# Substitutions in a minibinder against an Asgard CopG domain protein

The target is a ribbon-helix-helix CopG domain-containing protein from the Asgard group, and the sequence used here may represent one domain of it. Its binding site spans helices and loops, with aromatic and aliphatic side chains flanked by charged ones.

Target sequence: MITMSVLSVRIDKELEEKIKFLMEKQKIVDKSAYIRKLLAESIKDELLDYLSKEIENRNISIWKAAEIAQMSLRGMMHELAKRNIMIYDERALNEDLSFAKKEG

Starting minibinder, 65 residues: MDEIAELEALNRSDLSIGEIAERASRIKRRILRRLLGADEDERADAKTDAYLATDFLDSLKMRAQ

Here is the predicted structure of the unmutated complex.
């Protein structure tokens, strides 16, 4: 079973030149590692955008989303806040608090 | 005691969904009591924990269907 794969992508000259420029200015030597890092960061952002919308639409729990994204619950809450996703149901919370007061 | 850590442990447990829900409900009640007694500095964290506990319990209902 192969644990790594090869991805072949044709890129145009303009993109190649931008990559070379950034590697030179940042003193990056390993082109493959640089590309893998950029891809991983972009995919993570795309995954978080998707999961955030699924949470907002009530299609998935925050607990499940954090598992899929392989991050802590606090980290997931932070990412939702950055995207202004309204996850707080104040009415339901106030009902829970009212019930807790009566039992106390 | 970190109530969210307790919920994380329940999530990893071999307990039935019904028993997990019962224990999670008690943990949520503890969070709510903490929120009722929270000063301004503690309130935001307690609210977040209450929401996470509620989200956990709601997810269990979906798994039970």
């Amino acid at each position: 079973m192969i644990t790594m794969s090869v991805l072949s992508v044709r890129i145009d000259k303009e993109l190649e030149e931008k990559i070379k420029f950034l590697m030179e200015k940042q003193k990056i030597v390993d082109k493959s590692a640089y590309i893998r890092k950029l891809l991983a960061e972009s995919i993570k952002d795309e995954l978080l955008d998707y999961l955030s919308k699924e949470i907002e639409n009530r299609n998935i729990s925050i607990w499940k989303a954090a598992e899929i994204a392989q991050m802590s619950l606090r980290g997931m809450m932070h990412e939702l806040a950055k995207r202004n996703i309204m996850i707080y149901d104040e009415r339901a919370l106030n009902e829970d608090l009212s019930f807790a007061k009566k039992e106390g | 005691m970190d109530e969210i850590a307790e919920l994380e442990a329940l999530n990893r447990s071999d307990l039935s969904i019904g028993e997990i829900a019962e224990r999670a409900s008690r943990i949520k009640r503890r969070i709510l009591r903490r929120l009722l007694g929270a000063d301004e500095d503690e309130r935001a964290d307690a609210k977040t924990d209450a929401y996470l506990a509620t989200d956990f319990l709601d997810s269990l209902k979906m798994r039970a269907q």

Binder helix 3 lies against target S61, I62, W63, L73, M77, I87 and Y88. Helix 1 also touches target W63 and L73, while helix 2 meets the target stretch from L93 to E103.

All structures and binding effects here come from evaluating computed interfaces, not from measurement. Each candidate is made from the template, the best design so far.

## Y to E at position 51

Changing Y to E at position 51 improves predicted binding. In helix 3, the tyrosine rests against target I62, I87 and Y88 and hydrogen-bonds to the I87 backbone. Glutamate keeps that bond and trades I62 for target M77, while binder T54 replaces K47 against target Y88. A slimmer, flexible side chain may let the helix settle better against this loop. This candidate becomes the template.

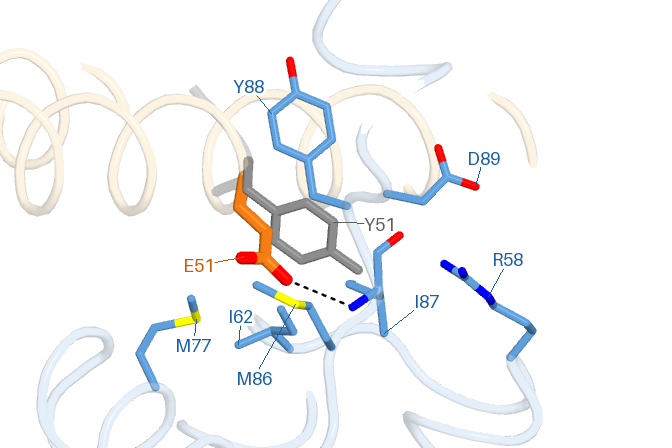
Y to E at position 51, with the old side chain gray, the new one orange, and target residues including I62, M77, I87 and Y88 blue. Here and below, any dashes link polar atoms that lie close in one sampled model; the text follows the consensus of the predictions, so the two can differ.

## A to R at position 50, L to F at position 52

With A to R at position 50 and L to F at position 52, the modelled interaction gets much weaker. Arginine leaves target Y88 to form a salt bridge with target D96. Phenylalanine exchanges target I62 for R74, and binder E8 and T48 lose their packing against target L73 and M77, respectively. The bulkier pair may displace its neighbors.

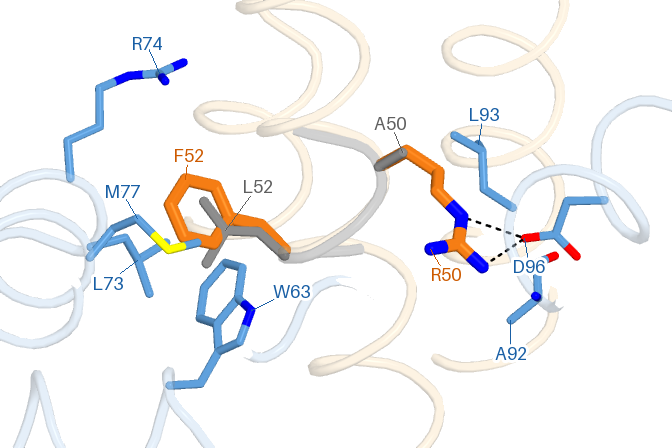
A to R at position 50 and L to F at position 52, with target L73, R74, M77 and D96.

## S to D at position 59

The candidate with S to D at position 59 underperforms in silico. Serine only grazes target S61, whereas aspartate presses against it and forms a hydrogen bond. The contacts do not explain the loss, although stripping water from a carboxylate can cost more than a new bond repays.

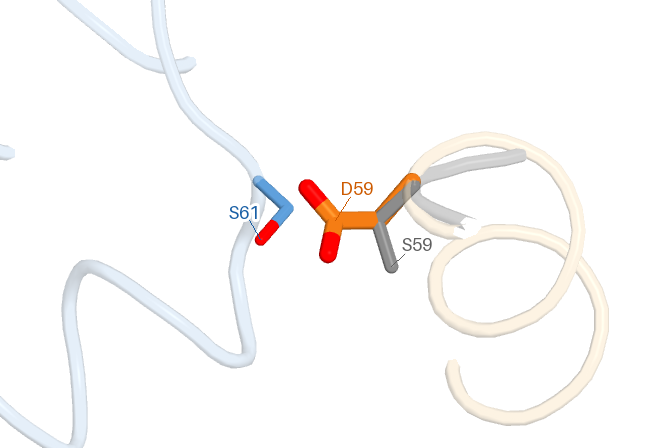
S to D at position 59, with target S61.

## E to Y at position 8, D to W at position 49

Combining E to Y at position 8 with D to W at position 49 reduces predicted binding. In helix 1, tyrosine touches target W63 and L73, as glutamate does. Tryptophan gives up the salt bridge to target R74 and hardly reaches that residue, which also loses binder D2 and gains binder D45. The rings seem to add too little packing to offset the altered charge pairing.

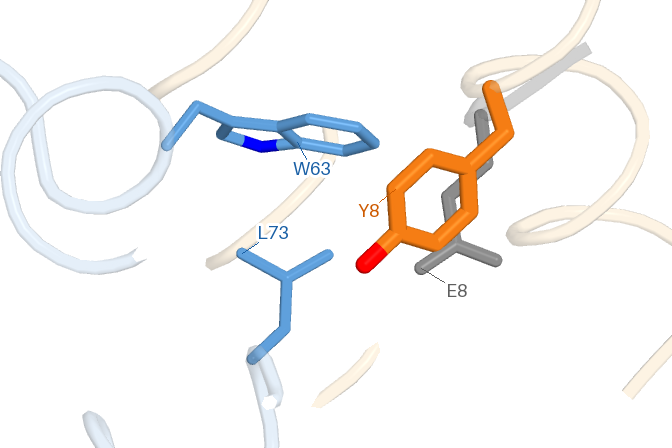
E to Y at position 8, with target W63 and L73.

## K to R at position 28, L to M at position 36

A candidate carrying K to R at position 28 and L to M at position 36 is predicted to bind worse. Arginine preserves the salt bridge from helix 2 to target D96. Methionine keeps target K101 but shifts from L97 to A100, and binder T54 leaves target Y88. Poorer nonpolar packing is a possible cause, but neither substitution is tested alone.

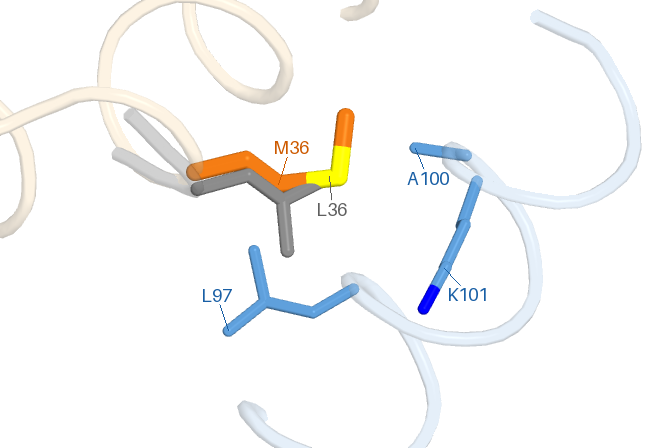
L to M at position 36, with target L97, A100 and K101.

## E to Y at position 51, S to E at position 59

Predicted binding is reduced by E to Y at position 51 together with S to E at position 59. The restored tyrosine touches only target Y88, losing M77 and the backbone bond to I87. Binder E59 hydrogen-bonds to target S61. The result agrees with the earlier single substitutions, which favor glutamate at 51 and show no benefit from an acid alone at 59.

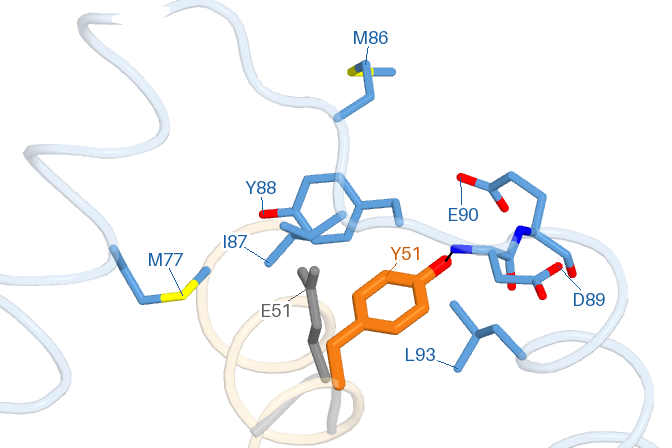
E to Y at position 51, with target M77, I87 and Y88.

## E to A at position 8, L to Y at position 52

Pairing E to A at position 8 with L to Y at position 52 sharply reduces predicted binding. No reliable bound arrangement emerges, so only the old contacts offer clues. Alanine may be too short to cover target W63 and L73, and tyrosine may be too large and polar for the space among target I62, L73 and M77.

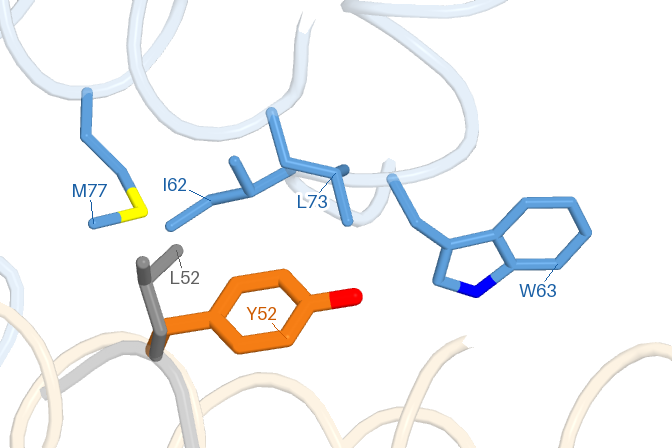
L to Y at position 52, with target I62, W63, L73 and M77.

## R to Y at position 33, D to L at position 55

This candidate, with R to Y at position 33 and D to L at position 55, greatly underperforms in silico. Its placement on the target is uncertain. In the template, binder R33 hydrogen-bonds to the backbone of target E103, and binder D55 to that of target I62 and W63. Leucine resembles aspartate in size, but its side chain cannot accept hydrogen bonds, which plausibly contributes.

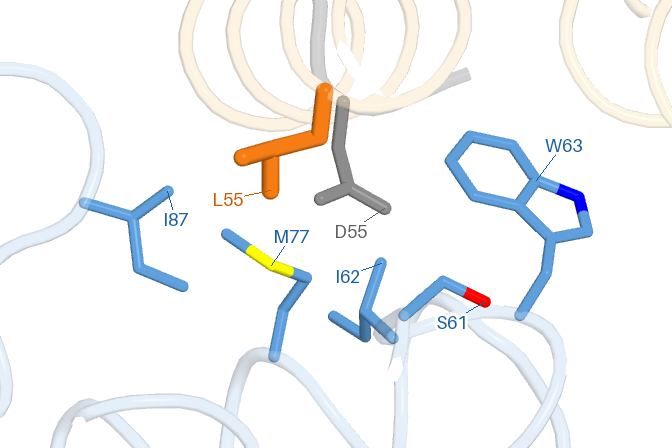
D to L at position 55, with target S61, I62 and W63.

## K to Y at position 28, T to F at position 48

The modelled interaction gets far weaker with K to Y at position 28 and T to F at position 48. The complex cannot be predicted with confidence. Tyrosine removes the positive charge that pairs with target D96, and phenylalanine may crowd target M77, where the small threonine fits.

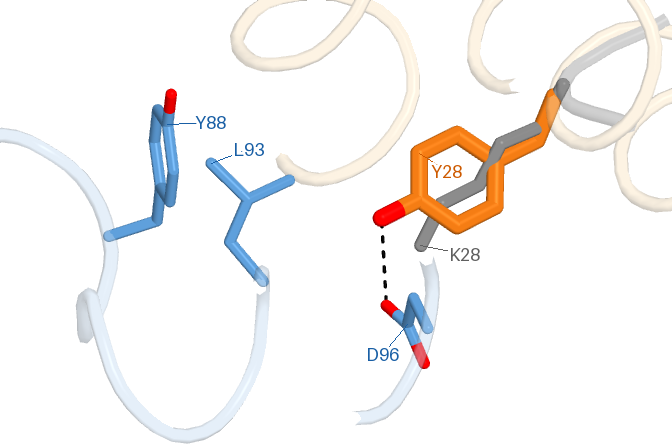
K to Y at position 28, with target Y88, L93 and D96.

## L to I at position 52

On its own, L to I at position 52 reduces predicted binding. Isoleucine keeps the backbone hydrogen bond to target W63 and the contacts with L73 and M77, but leans on target W63 and R74 instead of I62. Because the two side chains are isomers, the preference probably reflects shape: isoleucine branches closer to the backbone.

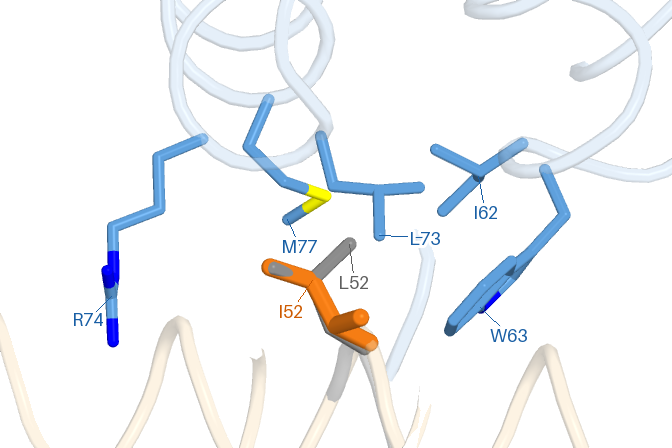
L to I at position 52, with target I62, W63, L73, R74 and M77.

## R to V at position 29

Substituting R to V at position 29 leaves predicted binding essentially unchanged. The template's arginine only brushes target E103, and valine finds no lasting partner. This helix 2 position appears to contribute little, and the template keeps arginine.

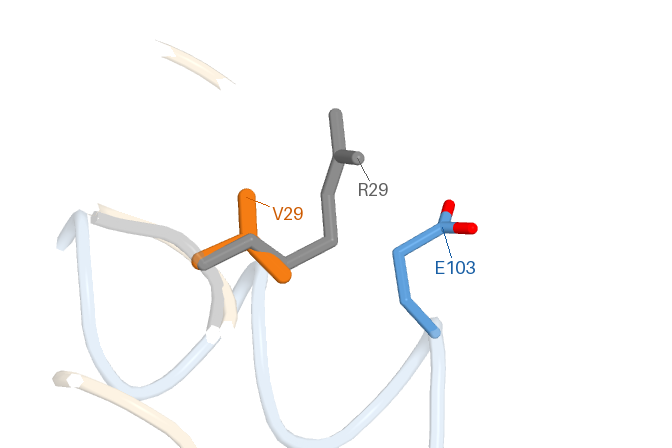
R to V at position 29, with target E103.

## I to M at position 20, E to Y at position 51

With I to M at position 20 and E to Y at position 51, the candidate is predicted to bind worse. Neither residue at 20 has a steady target contact. Tyrosine recovers its starting contacts, while binder T54 loses target Y88 and binder D2 loses target R74. The reversal at 51 is the likelier cause, though methionine could affect the binder's own fold.

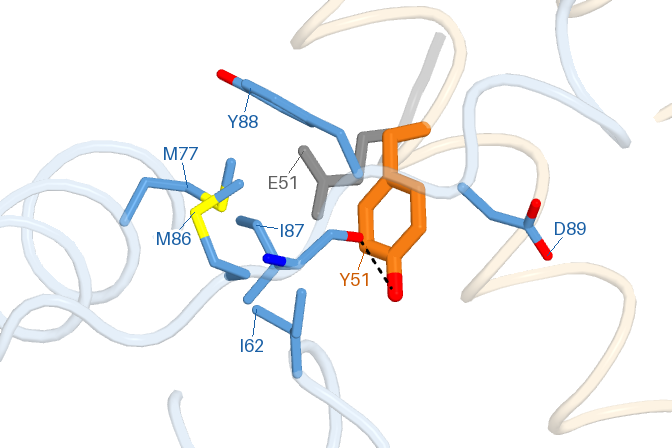
E to Y at position 51, with target I62, M77, I87 and Y88.

## D to F at position 58, M to K at position 62

With D to F at position 58 and M to K at position 62, the candidate outperforms the template in silico. Neither original residue, near the end of helix 3, steadily touches the target. Phenylalanine now lies against target R58 and S61, and lysine hydrogen-bonds to the backbone of target N59. Extending the interface onto this loop seems to outweigh losses elsewhere, including binder L52's contact with target I62. Both substitutions enter the template.

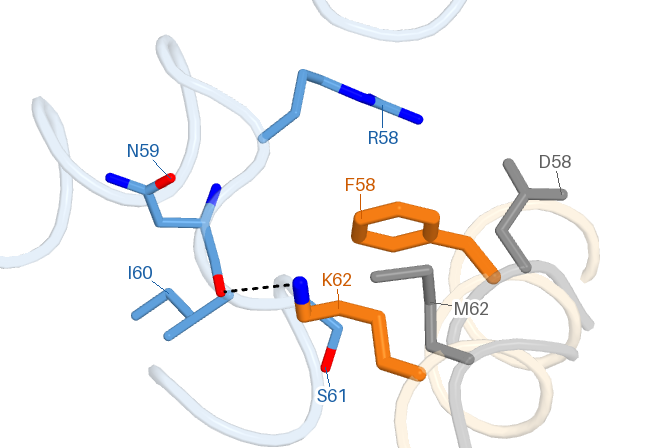
D to F at position 58 and M to K at position 62, with target R58, N59, I60 and S61.

## K to F at position 28, F to M at position 56

Predicted binding falls steeply with K to F at position 28 and F to M at position 56. Phenylalanine touches target D96 but cannot form lysine's salt bridge. Methionine still meets target W63, without an aromatic face. Binder F58 also loses target S61, and binder K62 its bond to target N59, suggesting a disturbance that spreads along helix 3.

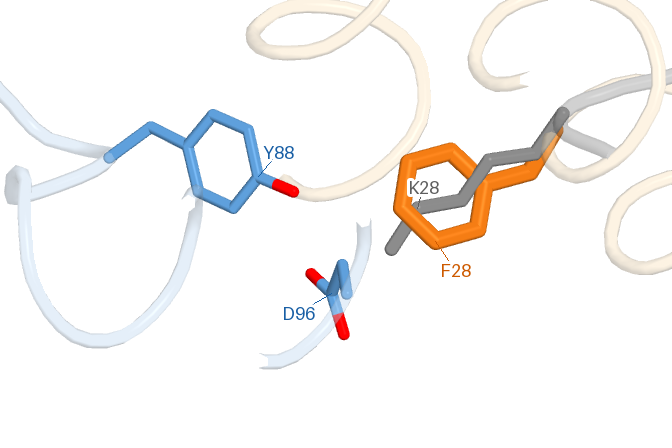
K to F at position 28, with target Y88 and D96.

## A to V at position 50, F to I at position 56

The combination of A to V at position 50 and F to I at position 56 is predicted to bind much worse. It yields no dependable model of the complex. Both new residues are beta-branched, which tends to destabilize helices, and they may fit poorly where alanine meets target Y88 and phenylalanine meets target W63.

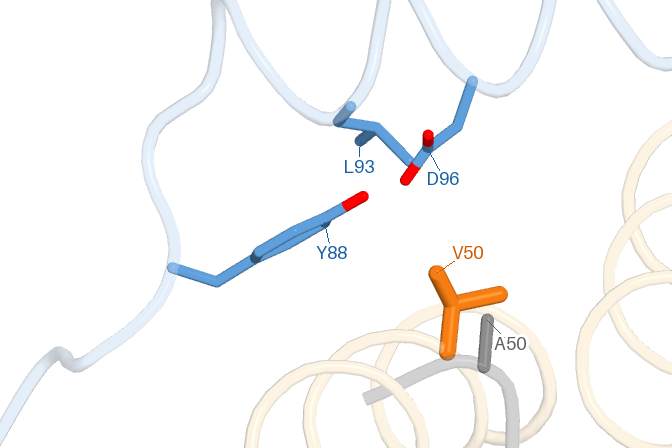
A to V at position 50, with target Y88, L93 and D96.

## R to H at position 33, D to Y at position 55

Introducing R to H at position 33 and D to Y at position 55 makes the modelled interaction much weaker. Histidine reaches target A100, whereas arginine has no steady partner in this template. Tyrosine still touches target I62 and W63 but lacks aspartate's bonds to their backbone. Target W63 also loses packing from binder L7 and E8 and the bond from binder L52, so the large ring may pry this region apart.

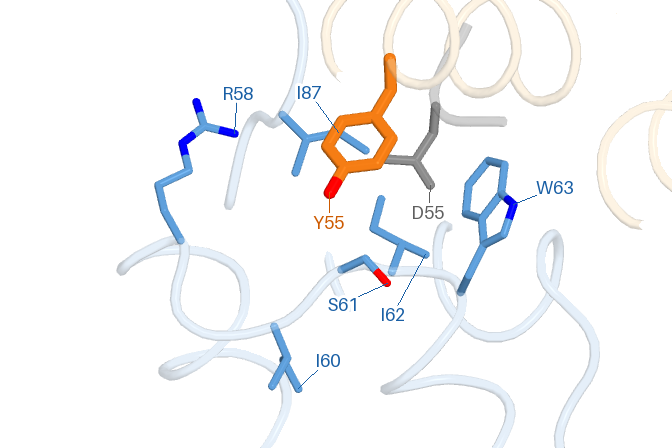
D to Y at position 55, with target S61, I62, W63 and I87.

## T to I at position 54, D to V at position 55

The candidate bearing T to I at position 54 and D to V at position 55 underperforms by a wide margin in silico. Its new contacts cannot be reliably assigned. Isoleucine may alter threonine's fit against target Y88, and valine cannot reproduce aspartate's hydrogen bonds. Every replacement of binder D55 accompanies a large loss, although always alongside another substitution.

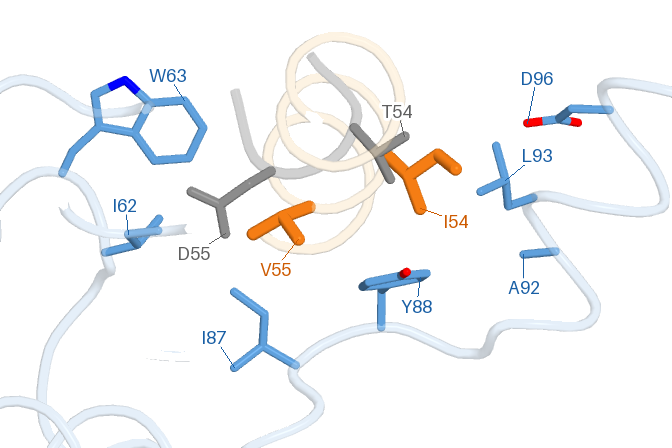
T to I at position 54 and D to V at position 55, with target I62, W63, I87 and Y88.

## S to D at position 59, K to L at position 62

Introducing S to D at position 59 and K to L at position 62 makes the modelled interaction stronger. Aspartate turns a glancing contact with target S61 into a hydrogen bond. Leucine gives up lysine's bond to target N59 for nonpolar contact with target I60. Since aspartate alone underperforms in an earlier template, leucine may supply the gain, or aspartate may work better between binder F58 and L62. Both substitutions are carried forward.

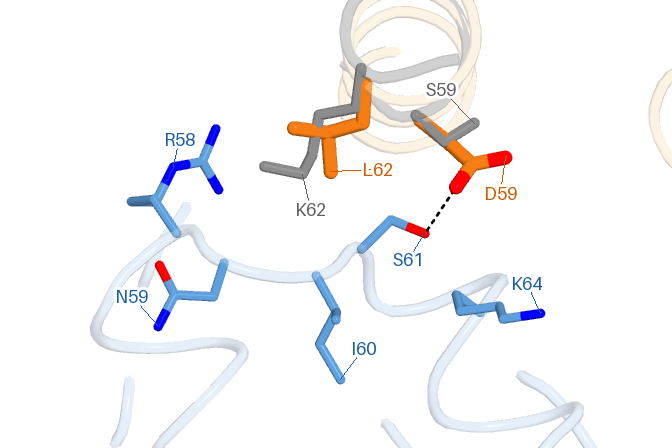
S to D at position 59 and K to L at position 62, with target N59, I60 and S61.

## F to D at position 58

Changing F to D at position 58 greatly reduces predicted binding. Aspartate loses the ring's contacts with target R58 and S61 and forms no steady salt bridge with that arginine. Binder L62 also parts from target I60. This single substitution isolates the value of phenylalanine, which probably holds the end of helix 3 against the loop. The template keeps it.

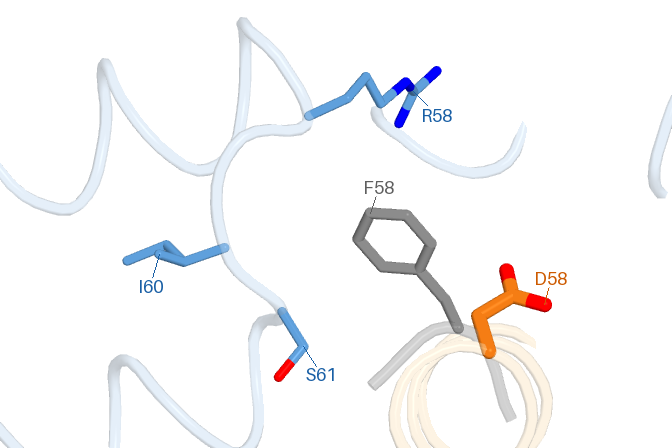
F to D at position 58, with target R58, I60 and S61.

## The final design and what the target wants

Best design overall: MDEIAELEALNRSDLSIGEIAERASRIKRRILRRLLGADEDERADAKTDAELATDFLFDLKLRAQ

It carries Y to E at position 51, D to F at position 58, S to D at position 59 and M to L at position 62, all in helix 3. Its interface is modelled with confidence, and it is predicted to bind far better than the starting design.

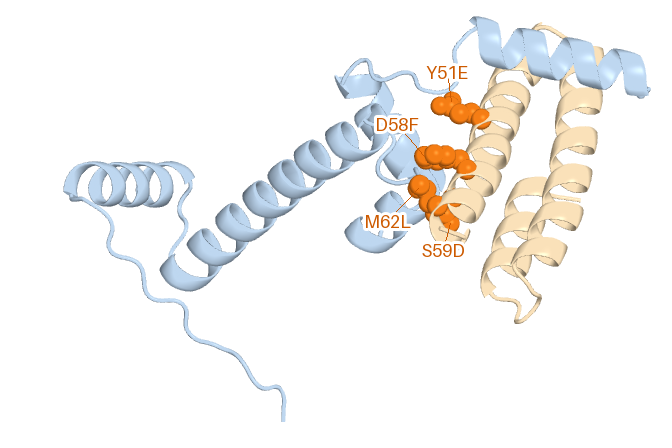
The final complex, with the target pale blue, the binder pale orange, and side chains that differ from the start as orange spheres.

The predictions favor a binder anchored by helix 3. At its center, they prefer aspartate at 55 to bond to the backbone of target I62 and W63, leucine at 52 against target L73 and M77, and glutamate over tyrosine at 51 beside target M77 and Y88. Toward its end, they favor phenylalanine at 58 against target R58 and S61, accompanied by aspartate at 59 and leucine at 62 to engage target S61 and I60.

Less directly, paired substitutions support keeping an aromatic ring at 56 against target W63, a small residue at 50 beside target Y88, lysine at 28 opposite target D96, and leucine at 36 against target L97. The predictions disfavor hydrophobic replacements at 55, aromatic or beta-branched residues at 52, aromatic residues at 28, and an acid at 59 without its nonpolar neighbors.